The target is an AMMECR1 domain-containing protein from Strongyloidea.

Target sequence: MTGGAASVDMAVFCFDVIAAAVNNHSDPPVPPSIPNDKFPLFVTWKKGSHRRLRGCIGTFSQLHLHTGLRDYAITSAFHDSRFDPVRKEEIPHLHCGVSLLIKFESAHDYMDWTIGMHGIRIHFMDGSIRRDAVYLPEVAYEQGWDHLETINNLIEKGGYRGRIDEGFRLSLQVTRFQSSKVMISYDEYMRYKRALK

Starting nanobody, numbered sequentially along the chain: DVQLVESGGGLVQPGGSLRLSCAASGDTFSIYLMGWYRQAPGKQRELVATILNNGRTRYADSVKGRFTISRDNAKNTVYLQMNSLRPEDTAVYYCNALAAISYAYTLSYWGQGTLVTVSS

Here is the predicted structure of the unmutated complex.
Amino acid sequence: MTGGAASVDMAVFCFDVIAAAVNNHSDPPVPPSIPNDKFPLFVTWKKGSHRRLRGCIGTFSQLHLHTGLRDYAITSAFHDSRFDPVRKEEIPHLHCGVSLLIKFESAHDYMDWTIGMHGIRIHFMDGSIRRDAVYLPEVAYEQGWDHLETINNLIEKGGYRGRIDEGFRLSLQVTRFQSSKVMISYDEYMRYKRALK
Amino acid sequence: DVQLVESGGGLVQPGGSLRLSCAASGDTFSIYLMGWYRQAPGKQRELVATILNNGRTRYADSVKGRFTISRDNAKNTVYLQMNSLRPEDTAVYYCNALAAISYAYTLSYWGQGTLVTVSS
């Protein structure tokens, strides 16, 4: 399997998708440079010179890139209910981000990951109820947490309200992963499109 | 993961009423917003109504005054009360939930949908 790296082509394609949608044009073809491998992914739209969040929806499900990028470019632009649908007039002010989640590995325990590099997902039993929770790679670093603080907060995020002791932490099923990201502006997108013509 | 199961769809005459339910199960603790979208054949999916876990609601203009969204947080269930139904309301109605995993990054979960047909 080649790549797990997000590429400029993917963000360019996401721009093509929403530009076609707002103009009622047919769906653009997927560039051949984008492999159709499966990844969990997020598509992010930001707006203006300060890059304020405009929409960001994704999934931890493994999706084929061709359908996944198309669907989540649309979902993040038009179906993120935190925001009104992106308008045609806004598109020249947008930035597109693509995040692919890669390198999923079982961790030996809650300490077996690198702050700033790895996100973590935990699975555990709360009585008879299966629970899970996840932090993306940037979370522990941005919060200034160590491993212990991170795992305790993640257990609570997963809905656990009981006692958290070392035995419980060692019982967790822990998965670590990384993210590959790209972000382009509309100006960069247009330069790319002009270079192709 | 979160699973969403819709119910309550069916056939109803114009002017009638119907109540949709959506039960969420699984990792529901990070869900902060639930809502309803609909998709008529050959049309784009469109927002109908949303509700935050604090009870704040939003509605599409086309349904304001006719539809009411409500939520039972203890049951992780949202409801859509649809009154004064019109043939234009005919669609598959999908439950949606948003779960935050960081400031910007959100997971979006969808149910399988429930059909509402408004026809005489």

All structures here are computed, and every effect on binding is a prediction, not a measurement.

## Arg58Asp

The binder's Arg58, in CDR2, forms a salt bridge with target Asp84 and hydrogen-bonds to the backbone of target Ser81. With Arg58Asp, the model finds binding far less likely. No reliable pose emerges, plausibly because an attraction to Asp84 becomes a repulsion.

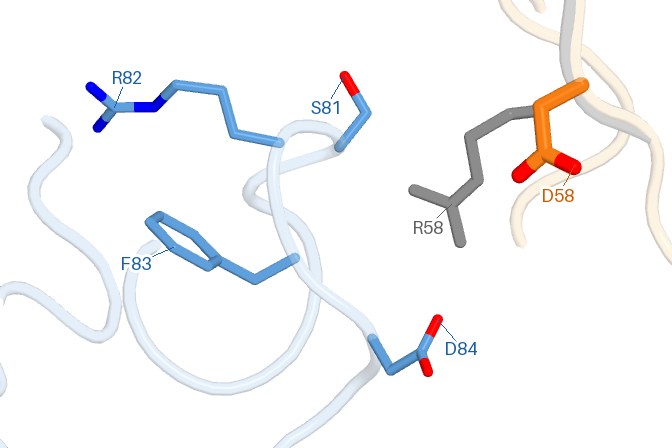
Arg58Asp overlaid on the earlier pose, with the old side chain gray, the new one orange, and target residues including Ser81 and Asp84 blue. In every panel, a dashed line is a polar contact in that particular model; the text goes by what most predictions agree on, which may be fewer bonds.

## Phe29Leu + Tyr105Arg + Leu107Phe

In CDR1, Phe29 rests against target Arg131, Gly158 and Gly159. In CDR3, Tyr105 contacts target Phe42, Cys56 and Leu136 and hydrogen-bonds to Ser99, while Leu107 meets target Phe42, Thr59 and Phe60. This candidate is predicted to be much less likely to bind. Its placement is uncertain. Charge and bulk may suit this greasy patch poorly, but no mutation can be singled out.

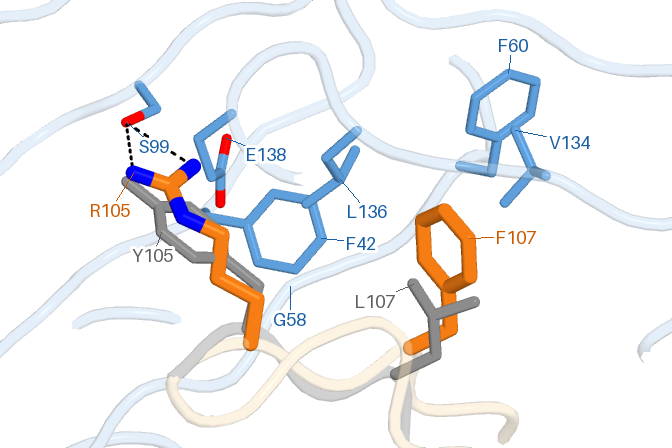
Tyr105Arg + Leu107Phe near target Phe42, Phe60 and Leu136.

## Tyr32Val + Leu98Arg + Tyr105Leu

CDR1's Tyr32 lies against target Arg82, CDR3's Leu98 grazes target Ile57 and Asp80 through Arg82, and Tyr105 covers the target's Phe42 patch. Modelled binding becomes far less likely. Without a dependable pose, the contacts cannot say which mutation matters.

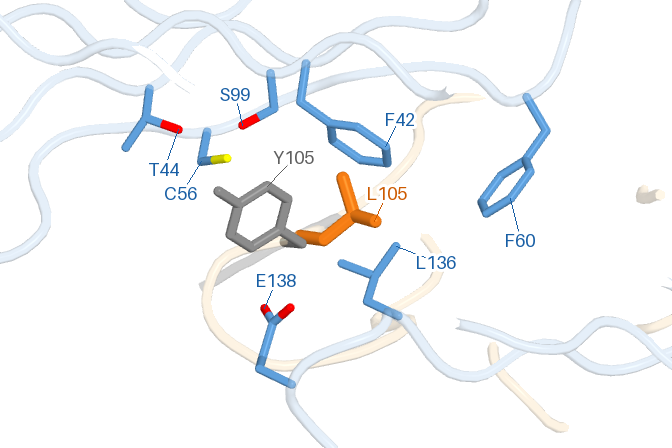
Tyr105Leu overlaid on the earlier pose, near target Phe42, Cys56 and Leu136.

## Ala104Leu

Ala104 in CDR3 touches target Leu53, and its backbone hydrogen-bonds to target Arg82. The leucine candidate is less likely to bind, by the model. It has no settled pose; a branched, nonpolar side chain may fit badly beside target Lys46.

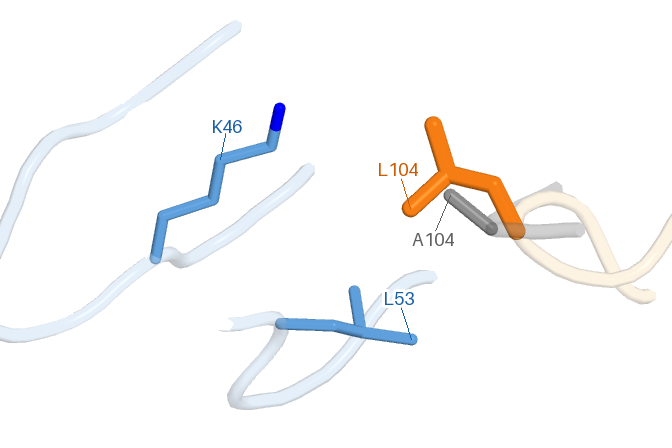
Ala104Leu beside target Lys46 and Leu53.

## Phe29Tyr

This mutation adds a hydroxyl to the ring lying against target Arg131, Gly158 and Gly159. The predicted chance of binding is about the same, and the starting design remains the incumbent. Tyrosine keeps the glycine contacts but loses Arg131, suggesting that contact is dispensable.

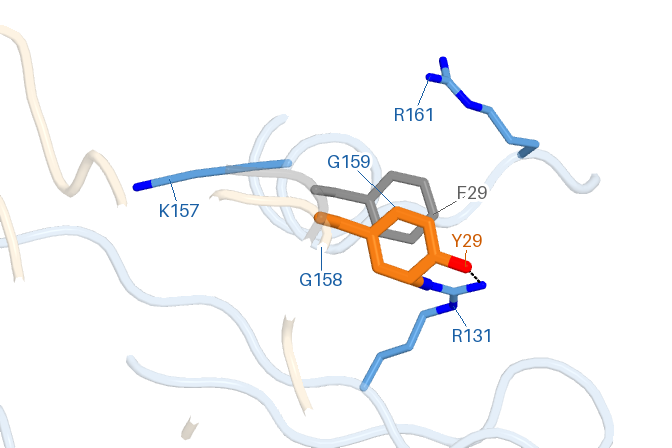
Phe29Tyr near target Arg131, Gly158 and Gly159.

## Ala100Leu + Tyr103Glu + Ser108Ala

Within CDR3, Ala100 brushes target Lys157, Tyr103 brushes target Arg82, and Ser108 sits against target Ile57. The model judges this candidate more likely to bind, and it becomes the incumbent. Contacts at these positions hardly change, with Leu100 adding only a light touch on Arg82. Glu103 may complement that arginine's charge, but the contacts do not explain the gain.

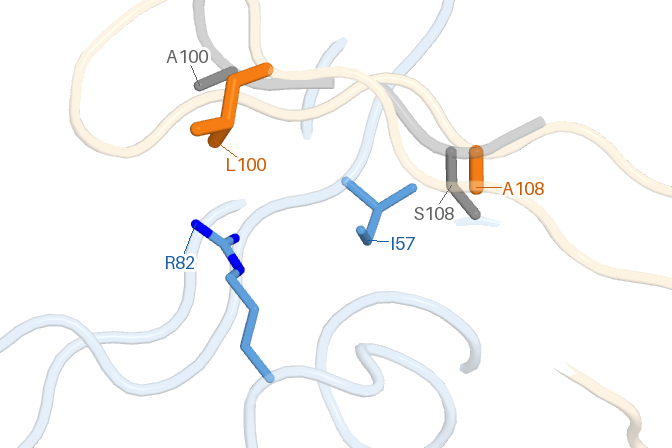
Ala100Leu + Ser108Ala with target Ile57 and Arg82.

## Ile101Leu + Ser102Phe + Tyr105His

CDR3's Ile101 nestles against target Phe60, Val134 and Leu136, with a backbone hydrogen bond to Lys157. Ser102 skims target Leu136 and Val139, and Tyr105 contacts target Phe42, Cys56 and Leu136. Binding is predicted to be far less likely than for the incumbent. No trustworthy pose results; crowding at 102 or polarity at 105 could contribute.

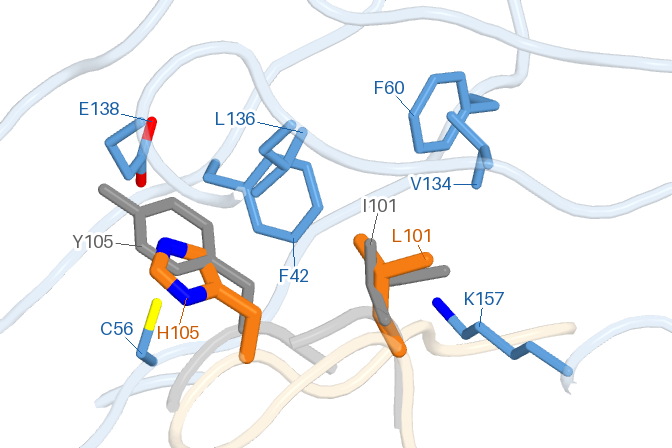
Ile101Leu + Tyr105His among target Phe42, Phe60, Val134 and Leu136.

## Tyr105Ala

Alanine removes the ring that meets target Phe42, Cys56 and Leu136. By the model, this candidate is about as likely to bind, so the incumbent stays. Ala105 retains only Phe42, while binder Ile101 gains contact with Phe42 and loses its backbone bond to target Lys157. Neighboring packing may compensate for the missing ring.

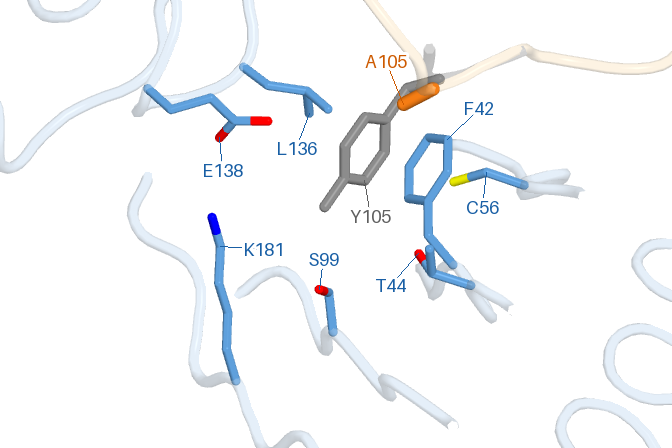
Tyr105Ala with target Phe42, Cys56 and Leu136.

## Leu100Tyr + Ser102Thr + Glu103Pro

These CDR3 residues make only glancing contacts: Leu100 with target Arg82 and Lys157, Ser102 with target Leu136 and Val139, and Glu103 with target Arg82. The computed likelihood of binding drops sharply. The binder cannot be placed reliably, perhaps because proline or the larger side chains distort the loop.

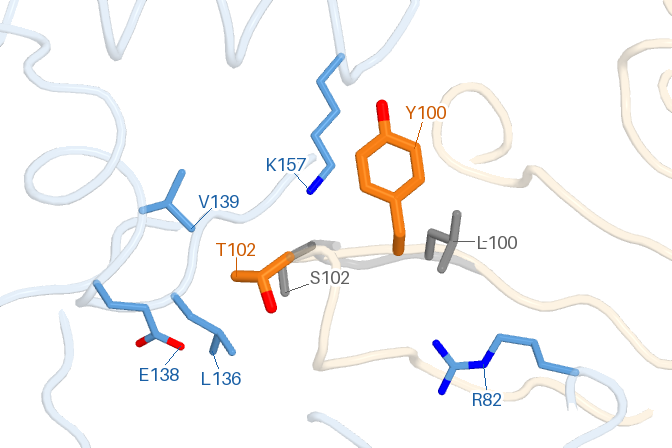
Leu100Tyr + Ser102Thr near target Arg82, Leu136, Val139 and Lys157.

## Ala104Glu

Ala104 still touches target Leu53 and bonds through its backbone to target Arg82. Glutamate makes binding more likely in the model and is carried forward. It preserves those contacts and adds a salt bridge to target Lys46. Since leucine was unfavorable here, charge pairing probably matters more than size.

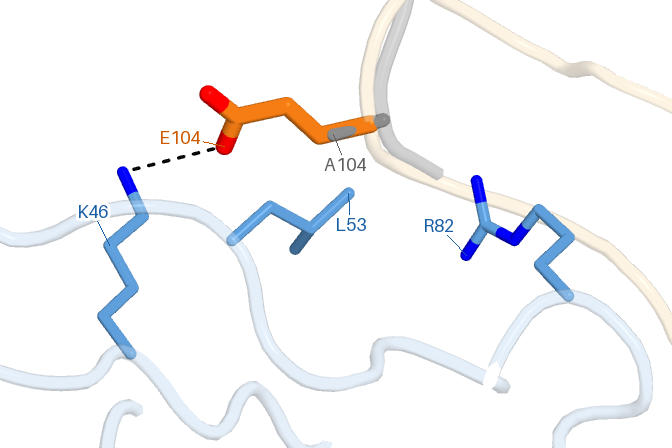
Ala104Glu with target Lys46, Leu53 and Arg82.

## Tyr105Leu

Leucine, now on its own, replaces the ring against target Phe42, Cys56 and Leu136. The candidate is far less likely to bind, according to the model, and lacks a convincing pose. Alanine was tolerated in the previous incumbent, so leucine's branched shape is a likelier cause than loss of the ring.

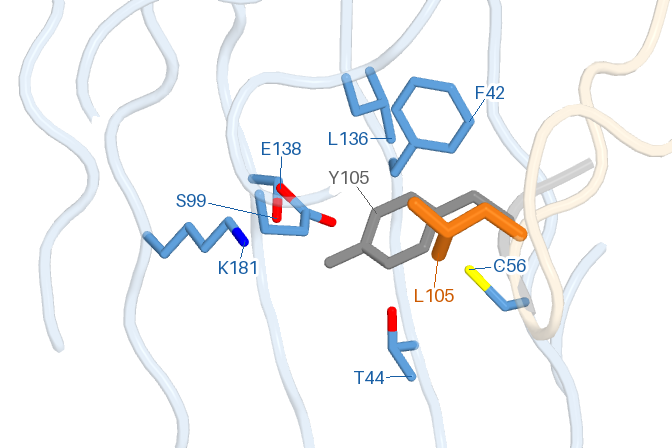
Tyr105Leu beside target Phe42, Cys56 and Leu136.

## Asp27Glu + Leu33Pro + Thr106Pro

In the binder's CDR1, Asp27 touches the like-charged target Asp132, and Leu33 contacts target Ser81. CDR3's Thr106 pairs backbone to backbone with target Cys56 and Gly58. Predicted binding becomes much less likely, with no clear pose. Proline lacks an amide hydrogen and could disrupt that pairing, though its effect is not isolated.

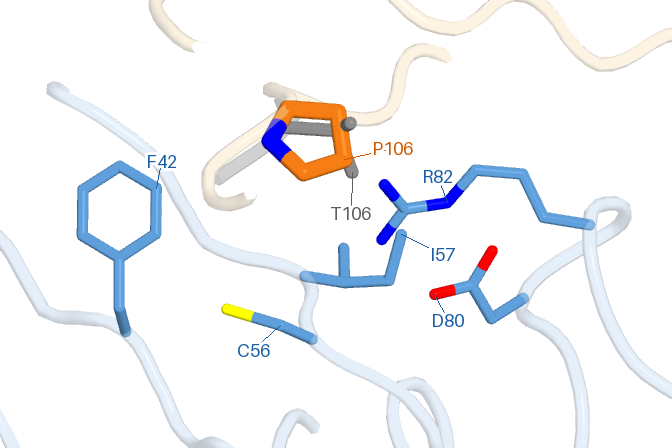
Thr106Pro near target Cys56, Ile57 and Arg82.

## Leu33Ala

This mutation shortens the side chain resting on target Ser81. The model rates the candidate far less likely to bind. Its pose is unresolved; in this incumbent, leucine may help seat the binder or support its loops.

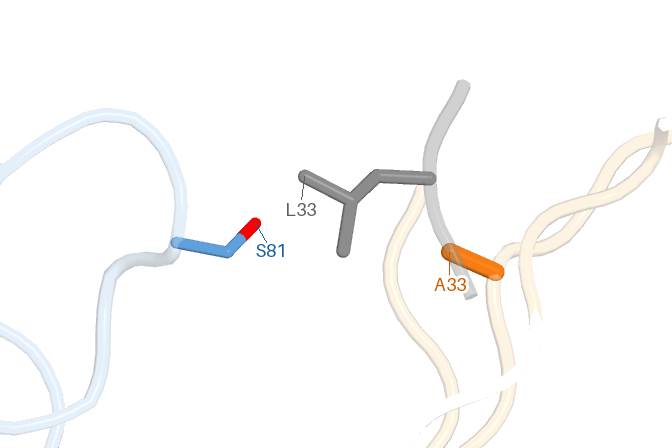
Leu33Ala beside target Ser81.

## Phe29Ser

Phe29 now lies against target Lys157, Gly158, Gly159 and Arg161. Serine lowers the predicted likelihood of binding. It makes no lasting target contact, and the pose shifts, possibly because the ring's packing is gone. Binder Tyr32 and Asp1 gain hydrogen bonds to target Asp80 and Asp132 respectively, while binder Tyr37 and Arg58 lose theirs to the target backbone.

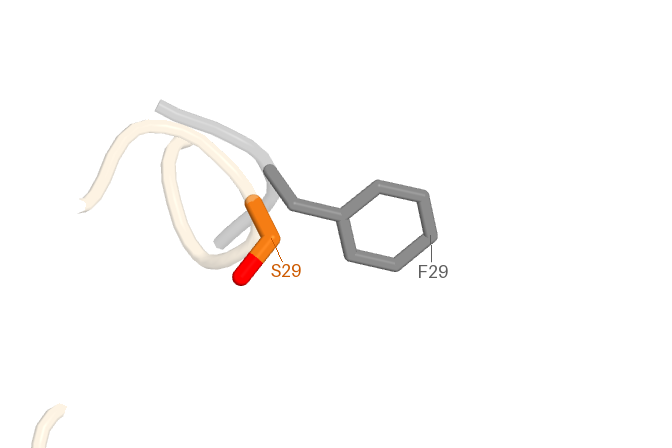
Phe29Ser with the old binder overlaid on the new pose and no target residue close enough to draw.

## Phe29Ser + Leu33Ala + Ile101Leu

Phe29 contacts the target around Gly158, Leu33 meets target Ser81, and Ile101 sits against target Phe42, Phe60, Val134 and Leu136. Together, the mutations make binding far more likely by the model, giving a new incumbent.

Ser29 has no stable contact, Ala33 only grazes Ser81, and Leu101 keeps isoleucine's partners, including the backbone bond to target Lys157. Binder Tyr32 gains a hydrogen bond to target Asp80 and contact with Ser81, while binder Tyr37 and Arg58 again lose their bonds to the target backbone.

Phe29Ser and Leu33Ala were each unfavorable alone, and Ile101Leu was never isolated. A less bulky CDR1 may let the altered CDR3 settle better, but the contacts do not account for so large a gain.

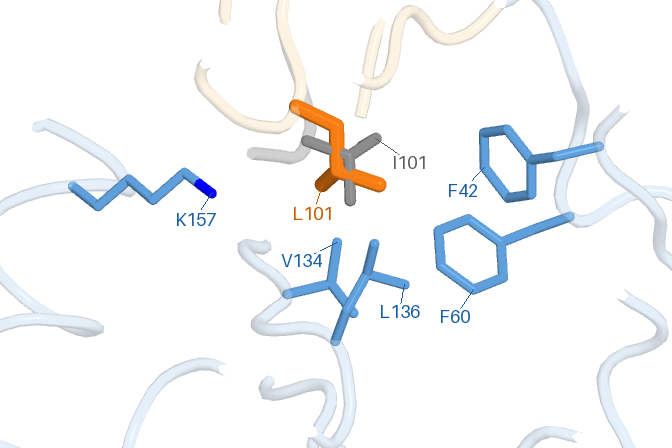
Ile101Leu with target Phe42, Phe60, Val134, Leu136 and Lys157.

## What the predictions favor

The best design carries Phe29Ser + Leu33Ala + Ala100Leu + Ile101Leu + Tyr103Glu + Ala104Glu + Ser108Ala. It has a confidently modelled interface and is predicted to be far more likely to bind than the start.

Final sequence: DVQLVESGGGLVQPGGSLRLSCAASGDTSSIYAMGWYRQAPGKQRELVATILNNGRTRYADSVKGRFTISRDNAKNTVYLQMNSLRPEDTAVYYCNALALLSEEYTLAYWGQGTLVTVSS

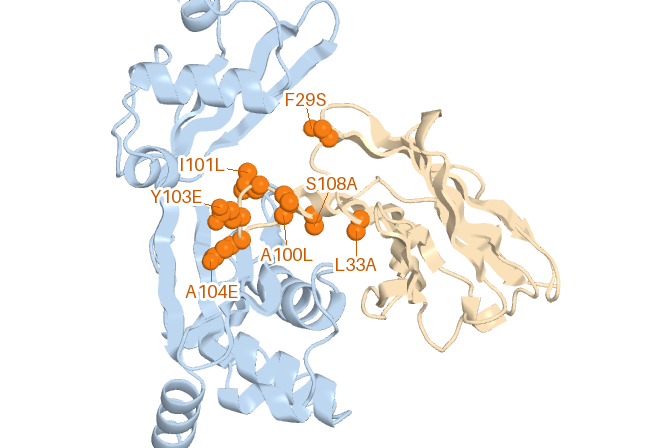
The final complex, with the target pale blue, the binder pale orange and mutated side chains as orange spheres.

CDR3 carries most of the modelled interface. The predictions favor nonpolar side chains at binder positions 101 and 107, against the target surface around Phe42 and Phe60, with tyrosine at 105 and alanine tolerated there in an earlier incumbent. They favor glutamate at 104, facing target Lys46. Binder Thr106 and Ala108 pair with the target backbone around Gly58. Outside CDR3, Tyr32 engages target Asp80 through Arg82, and Asp1 forms a salt bridge with target Arg121.

The predictions argue against leucine at binder position 104 or 105, and against aspartate at 58, even though Arg58's original salt bridge is absent from the final design. Prolines in the binding loops, and arginine or histidine at 105, are suspect only from combined mutations. Small residues at 29 and 33 are favored only as a set with Leu101, so those three are best kept together.